A binder for this site has to cover exposed aromatic and aliphatic side chains while accommodating the acids, amides and backbone groups around them. Burying a greasy surface releases water, but burying a polar group without a partner carries a cost. The surface in question is made of helices and a loop on an NADPH-dependent reductive aminase-like C-terminal domain-containing protein from Actinomycetes.

The target sequence is: MAVLYNTALLDMMYATMNGFLHATALVASANVPAAQFADLAINWFMPTVVDATLVEQAPDLDRGHYPGDFGTMEMNVNALDHITRTCVEQGVHSDQPRLMKAIAERAIAEGFSGKNYLAVFEIFKKATHRS

The starting design, a 94-residue minibinder, is: GLDLDLRDVKNGGEKILSLRDAGLEFKAKRPSVNEITVTYRGANGKDITIQVKADKDLKATLLKKTPDAQDDPAYLLIINIMKADVKQLAKAAQ

Modelled complex:
């Protein structure tokens, strides 16, 4: 149990750091300093918009409830496609948004097209898919 | 830092919010104590309006949006900011 918690927190740490580093690379391609972007992203965006939402919606993961009223999986695939195209245009490494897009596309294929982005949790729970 | 908090905007008031380093500027209005309307210029030059309300249980509802607003690259960023802000307003009104 303690080893599994340590693994999950480390997994989250690397995913979060990669999200920040990649987003920082995007704005750096337009000469935005990392410290300036970190102030917006880490001091405001993450705690106010992202972290608060995940805490609020965590019980919905337990219930399998993914209402799409504000945004569907299809809309998120389109957003991830746009992020990928922007990476290519700016000369920034694009594997991360491509992977995120592929996971969201799998969620659509499994019947979650009208659900919000949190429905990718259903994909993460299923270890029976192709290697 | 950027001031995207609308709690200091009076009922019926408005505020200009800017992520100018990202080239995004939008006007936010409070039509009521727990409601936000945002208007911004989309990537295609078209004005996009989105309206969101929160109830006493802090549940956000999308009231309306410009048709096809979801096709704009900034839509999901803006909608997630609005959901967070409208819930802060509804909580403060309690």

All structures and binding effects described here are computed, not measured in a laboratory. Residues belong to the binder unless marked as the target's. Each trial edits the template, meaning the best design so far.

At the start, the binder's third helix runs along the site, with L77 against target F45, I81 against target W44 and K87 paired with target E56. V52, A60 and L62 from the strands join I79 and K83 around target F70, which sits in the loop.

Trial 1 combines L19I, Y75F and I81L, after which the binder is predicted to lose affinity relative to the template. In the first helix, I19 settles against target L40 and W44, where leucine only grazed L40. L81 keeps target W44 and adds V49, while F75 gives up tyrosine's faint contact with target F70 and M75. Elsewhere, D21 loses its hydrogen bond to target Q36, and A84 leaves target V49. The new hydrophobic contacts apparently do not repay these losses, though no single edit can be blamed.

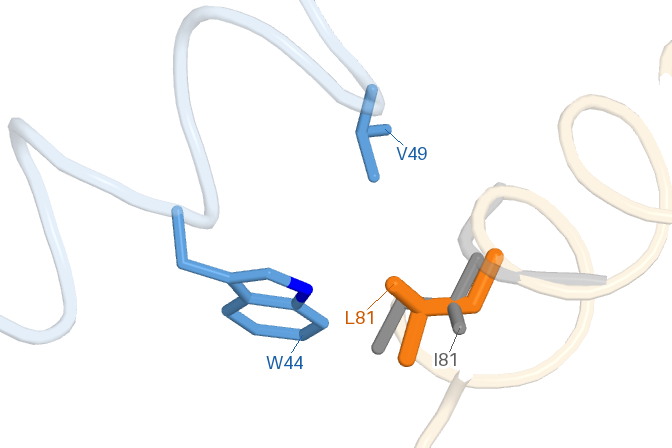
I81L beside target W44 and V49, with the old side chain in gray, the new one in orange and target residues in blue. Each close-up shows one of several predicted models, with close polar atoms joined by dashes; the discussion ignores those that don't recur across predictions.

Trial 2 makes P73I, Y75F and I79K, which I read as a large predicted loss for binding. The variant cannot be placed reliably on the target, so only the old contacts can guide us. P73 lay against target H82, and I79 against target F70. A charged lysine in that nonpolar cluster is a plausible cause, but the missing proline or tyrosine hydroxyl may also matter.

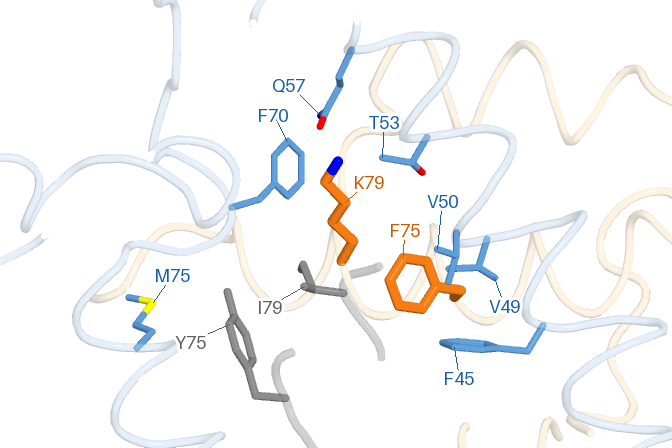
Y75F and I79K laid onto the earlier design's pose, near target F45, V49, F70 and M75.

In trial 3, L4F, I81K and K83F together appear strongly detrimental to predicted binding. Again no trustworthy binding arrangement emerges. L4, on the first strand, and I81 both touched target W44, and K83 lay along target F70. The edits probably put a charge where a hydrocarbon fitted and rigid rings where slimmer chains did.

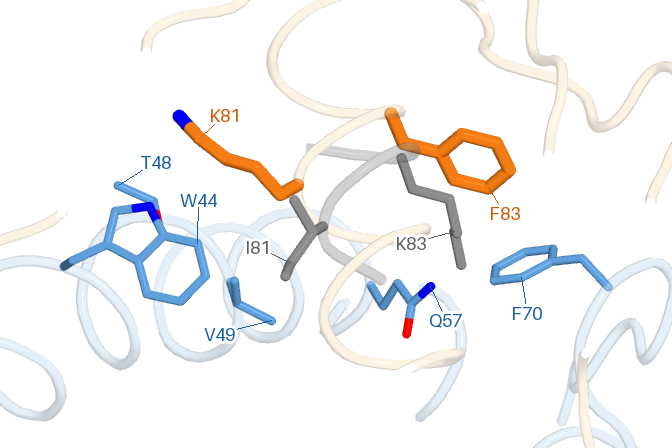
I81K and K83F, with target W44, T48, V49, Q57 and F70.

Trial 4 tests K83R alone, and the variant is expected to bind more strongly than the template. Arginine keeps lysine's contact with target F70 and adds a salt bridge to target E56. Its longer reach and broad, flat charged group probably let it serve both the ring and the acid. With only one edit, the credit is clear, and R83 joins the template.

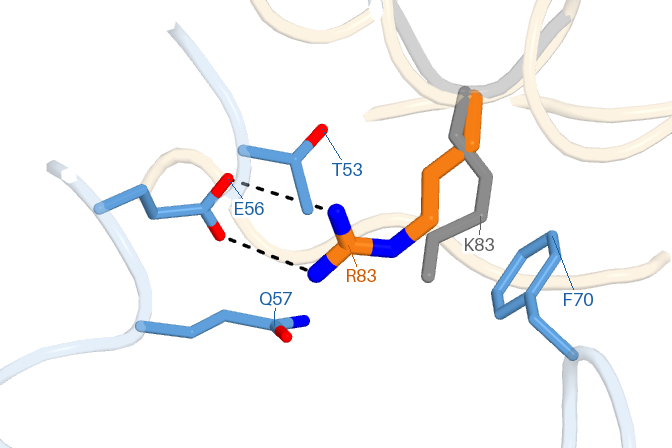
K83R among target T53, E56, Q57 and F70.

Trial 5 introduces T66S, Q70K and I79V, and this variant is predicted to bind the target better. Loop position 66 makes no lasting contact with either side chain. In the second helix, K70 only brushes target E74, M75 and N78, whereas glutamine rested on M75. V79 still meets target F70. The new contacts arise at unedited residues: Y75 now lies against target F70 and hydrogen-bonds to its backbone, and D71 bonds to target N78, although Q88 loses a bond to the backbone of target T48. The smaller valine may let the tyrosine settle in, but that is not tested separately. All three edits are carried forward.

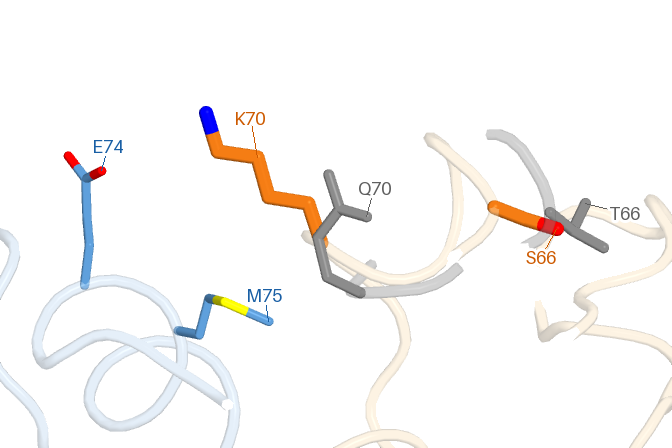
Q70K and T66S, with target E74 and M75.

Trial 6 evaluates L2F, L62W and I81T, and the computed verdict is strongly unfavorable. On the first strand, F2 loosens leucine's contact with target L40. W62 touches target D69 as well as F70, T81 touches target V49 as well as W44, and K70 meets target M75. However, Y75 loses both of its interactions with target F70, and D71 loses its hydrogen bond. The bulky tryptophan may crowd the loop, and threonine's hydroxyl may suit a greasy patch poorly.

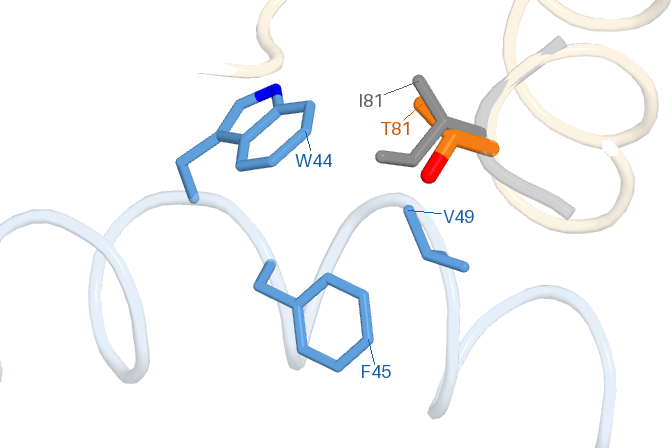
I81T beside target W44, F45 and V49.

After I16V in trial 7, the binder is predicted to match the template in affinity. Neither side chain at this first-helix position engages the target. Elsewhere, I81 reaches target V49 and Q88 regains its hydrogen bond, while D71 loses its own. Such small rearrangements seem to matter little, and the template stays.

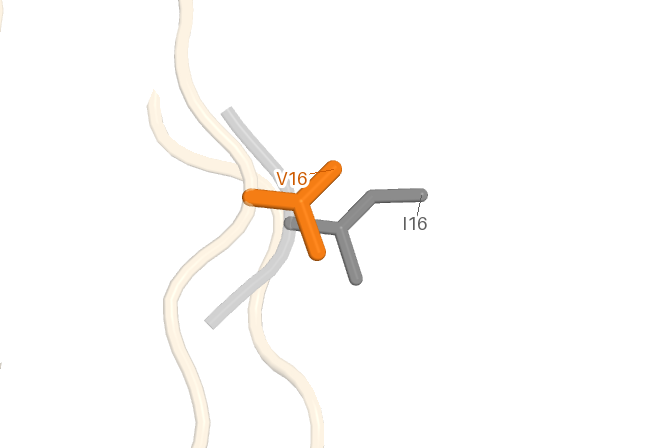
I16V, with no target residue close enough to be drawn.

Trial 8 makes I81V, which I take to be a non-event for predicted binding. Valine touches target W44 just as isoleucine does. Both are nonpolar and branch near the backbone, so the extra carbon seems dispensable. The template keeps I81.

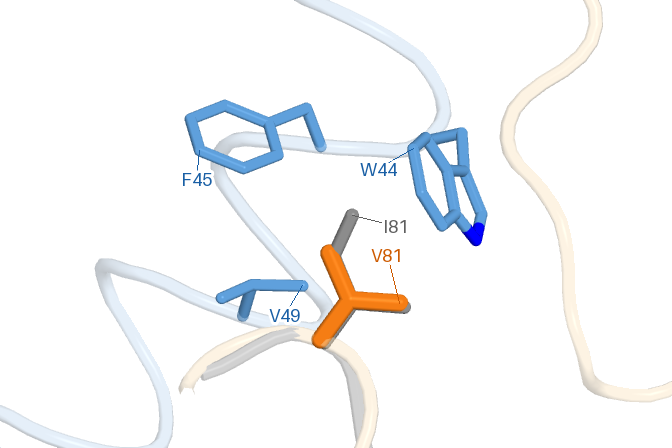
I81V beside target W44, F45 and V49.

In trial 9, D71A appears inconsequential for predicted binding. Alanine cannot make the hydrogen bond to target N78, while Q88 recovers its bond to target T48. The two may offset each other, or the aspartate's bond may be worth little, as is common when water can substitute for a partner. The edit is not kept.

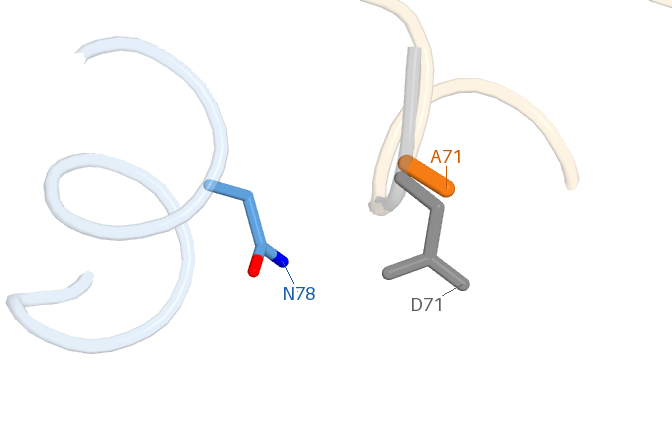
D71A near target N78.

Trial 10 combines L4V, D71N and N80M, a variant expected to bind on par with the template. V4 still touches target W44, and N71 preserves the bond to target N78. In the third helix, M80 spreads over target V49, V50 and T53, where asparagine only skimmed V49, and I81 also reaches V49. The contacts do not explain why this extra coverage brings no gain. The template is unchanged.

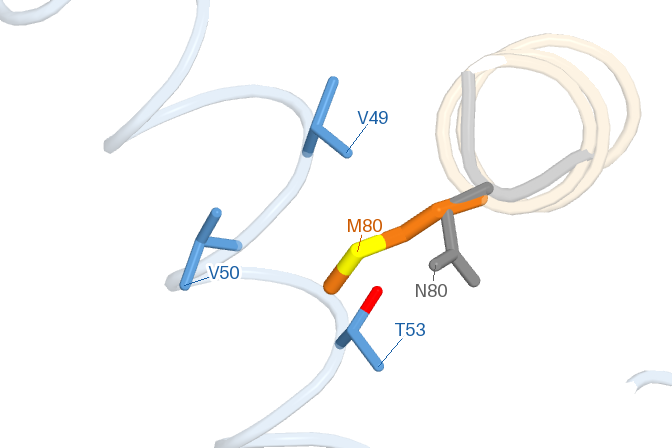
N80M beside target V49, V50 and T53.

Trial 11 tries K70D, and the variant is predicted to bind about as well as the template. Aspartate grazes target M75 and N78 and drops lysine's faint contact with target E74, while the Q88 hydrogen bond returns. Since reversing the charge changes so little, attraction to target E74 is unlikely to be important. K70 stays.

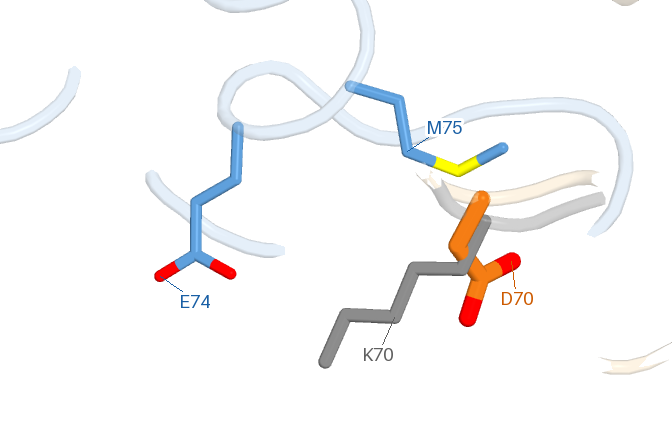
K70D near target E74 and M75.

Trial 12 assesses P73E, L76E, L77S and K87D, and the predicted effect is strongly unfavorable. The variant has no dependable position on the target. Previously P73, L76 and L77 covered target H82, N76 and F45, respectively, and K87 paired with target E56. The edits make those nonpolar contact residues polar and set an acid opposite an acid, any of which could be costly.

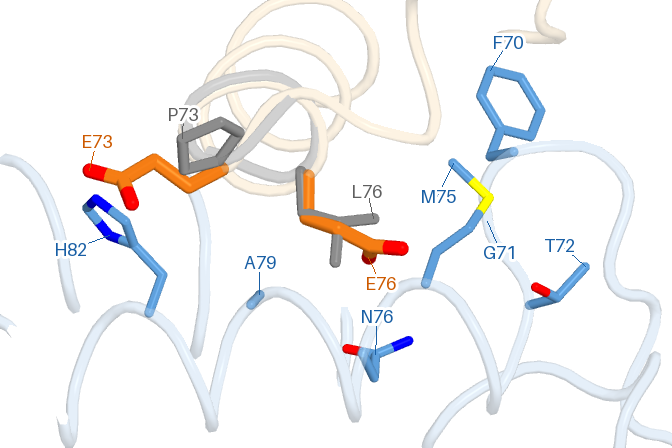
L76E and P73E laid onto the earlier design's pose, near target F70, M75, N76, A79 and H82.

After G12A, F26L, K65R and L89E in trial 13, the binder is predicted to gain affinity over the template. Positions 12, 26 and 89 have no persistent target contact before or after. On the fifth strand, K65 only skimmed target M75, whereas R65 lies against it and hydrogen-bonds to the backbone of target D69 and F70. K70 also settles onto target M75. Arginine's several donors suit a loop with exposed carbonyls, making it the likeliest contributor, though the other edits could act through the fold. All four enter the template.

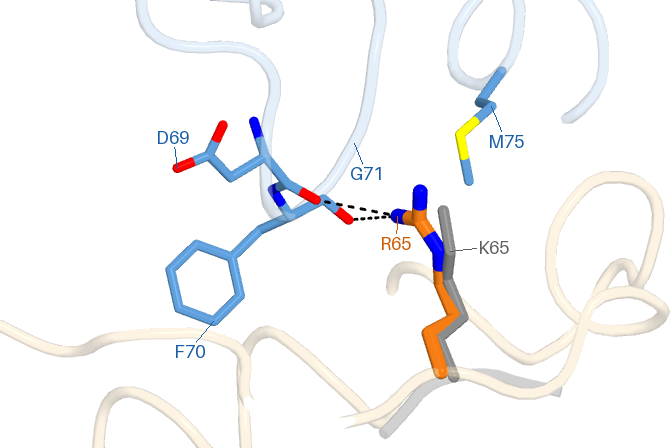
K65R with target D69, F70, G71 and M75.

Trial 14 makes A60V, and as I see it, predicted binding is essentially unaffected. Valine touches target F70 as alanine did, but V52 and V79 lose their contact with that ring. The added bulk seems merely to displace its neighbors, so A60 remains.

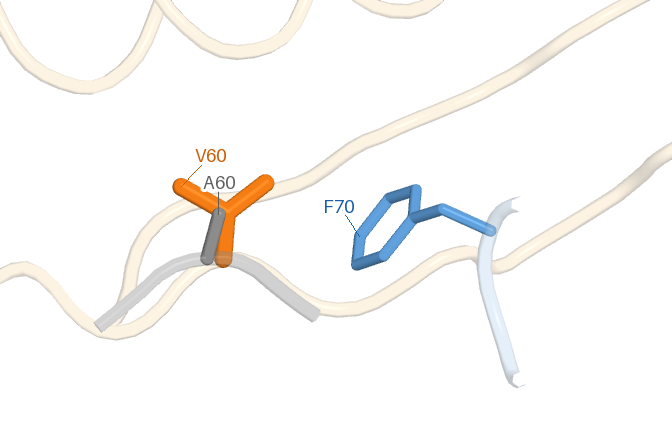
A60V beside target F70.

In trial 15, R65K, R83Q, A84S and K87F appear highly detrimental to predicted binding. K65 loses the backbone hydrogen bonds and only brushes target D69 and M75. F87 touches target E56 but cannot form a salt bridge, and Q83 stays against target F70 without a charge. S84 trades contact with target V49 for a bond to the backbone of target T48, and K15 reaches target W44. Losing both the grip on the loop and the positive charges near target E56 probably outweighs those additions.

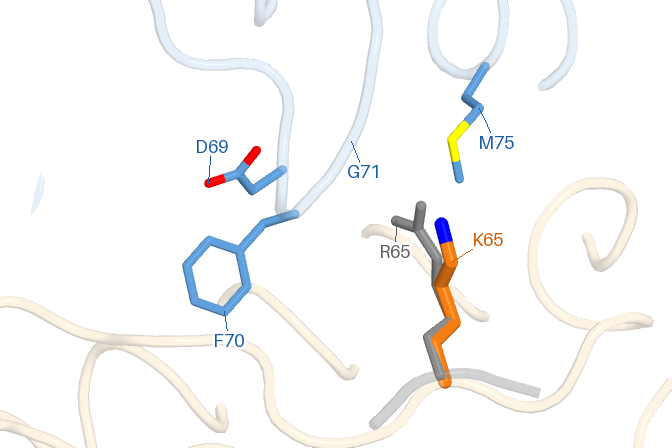
R65K with target D69, F70, G71 and M75.

Trial 16 applies I81V to the current template, and the variant is expected to show comparable binding. As in trial 8, valine preserves the contact with target W44, again suggesting that either side chain is enough. The edit is not adopted.

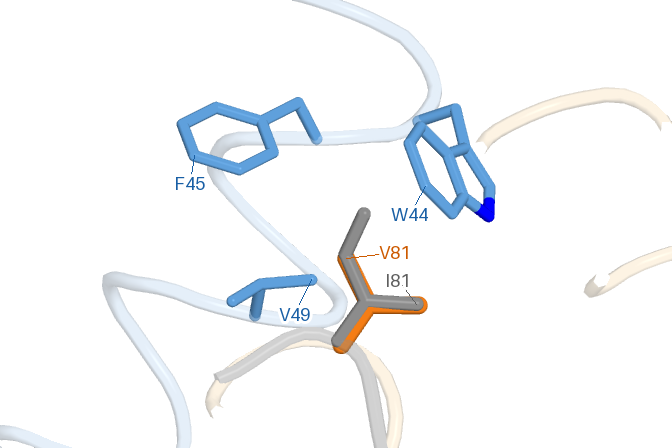
I81V with target W44, F45 and V49.

The best design overall comes from trial 13 and carries G12A, F26L, K65R, T66S, Q70K, I79V, K83R and L89E. It is predicted to bind far better than the starting design, and its interface is modelled with confidence.

Its sequence is: GLDLDLRDVKNAGEKILSLRDAGLELKAKRPSVNEITVTYRGANGKDITIQVKADKDLKATLLKRSPDAKDDPAYLLIVNIMRADVKQEAKAAQ

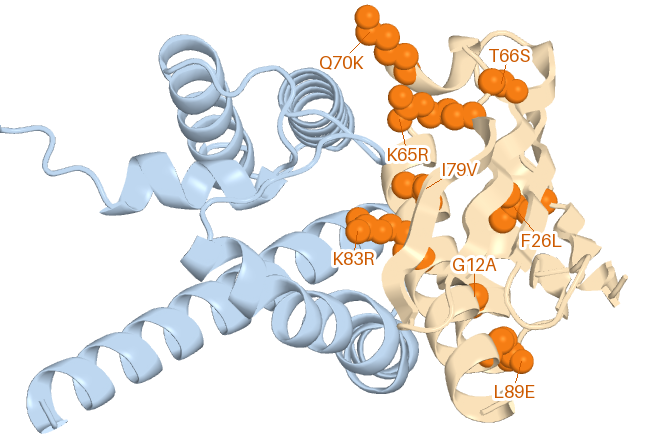
The whole final complex, with the target in pale blue, the binder in pale orange and side chains that differ from the start as orange spheres.

The predictions favor a binder that surrounds target F70 with modest nonpolar side chains, here V52, A60, L62 and V79, and offers hydrogen bonds to that loop's backbone from R65 and Y75. They favor arginine over lysine at 83 and a positive K87 facing target E56. In the final model, K87 holds that salt bridge, while R83 retains only its contact with target F70. The rest of the site is best served by nonpolar residues: P73 at target H82, L76 at target N76, L77 at target F45, isoleucine or valine at 81 against target W44, and A84 at target V49. Positions 16, 70 and 71 tolerate the changes tried.

The predictions argue against polar or charged replacements along the nonpolar face, large rings at 62 or 83, and removal of the positive charges at 83 and 87. Those warnings come from combined edits, so they apply more firmly to the pattern than to any one residue.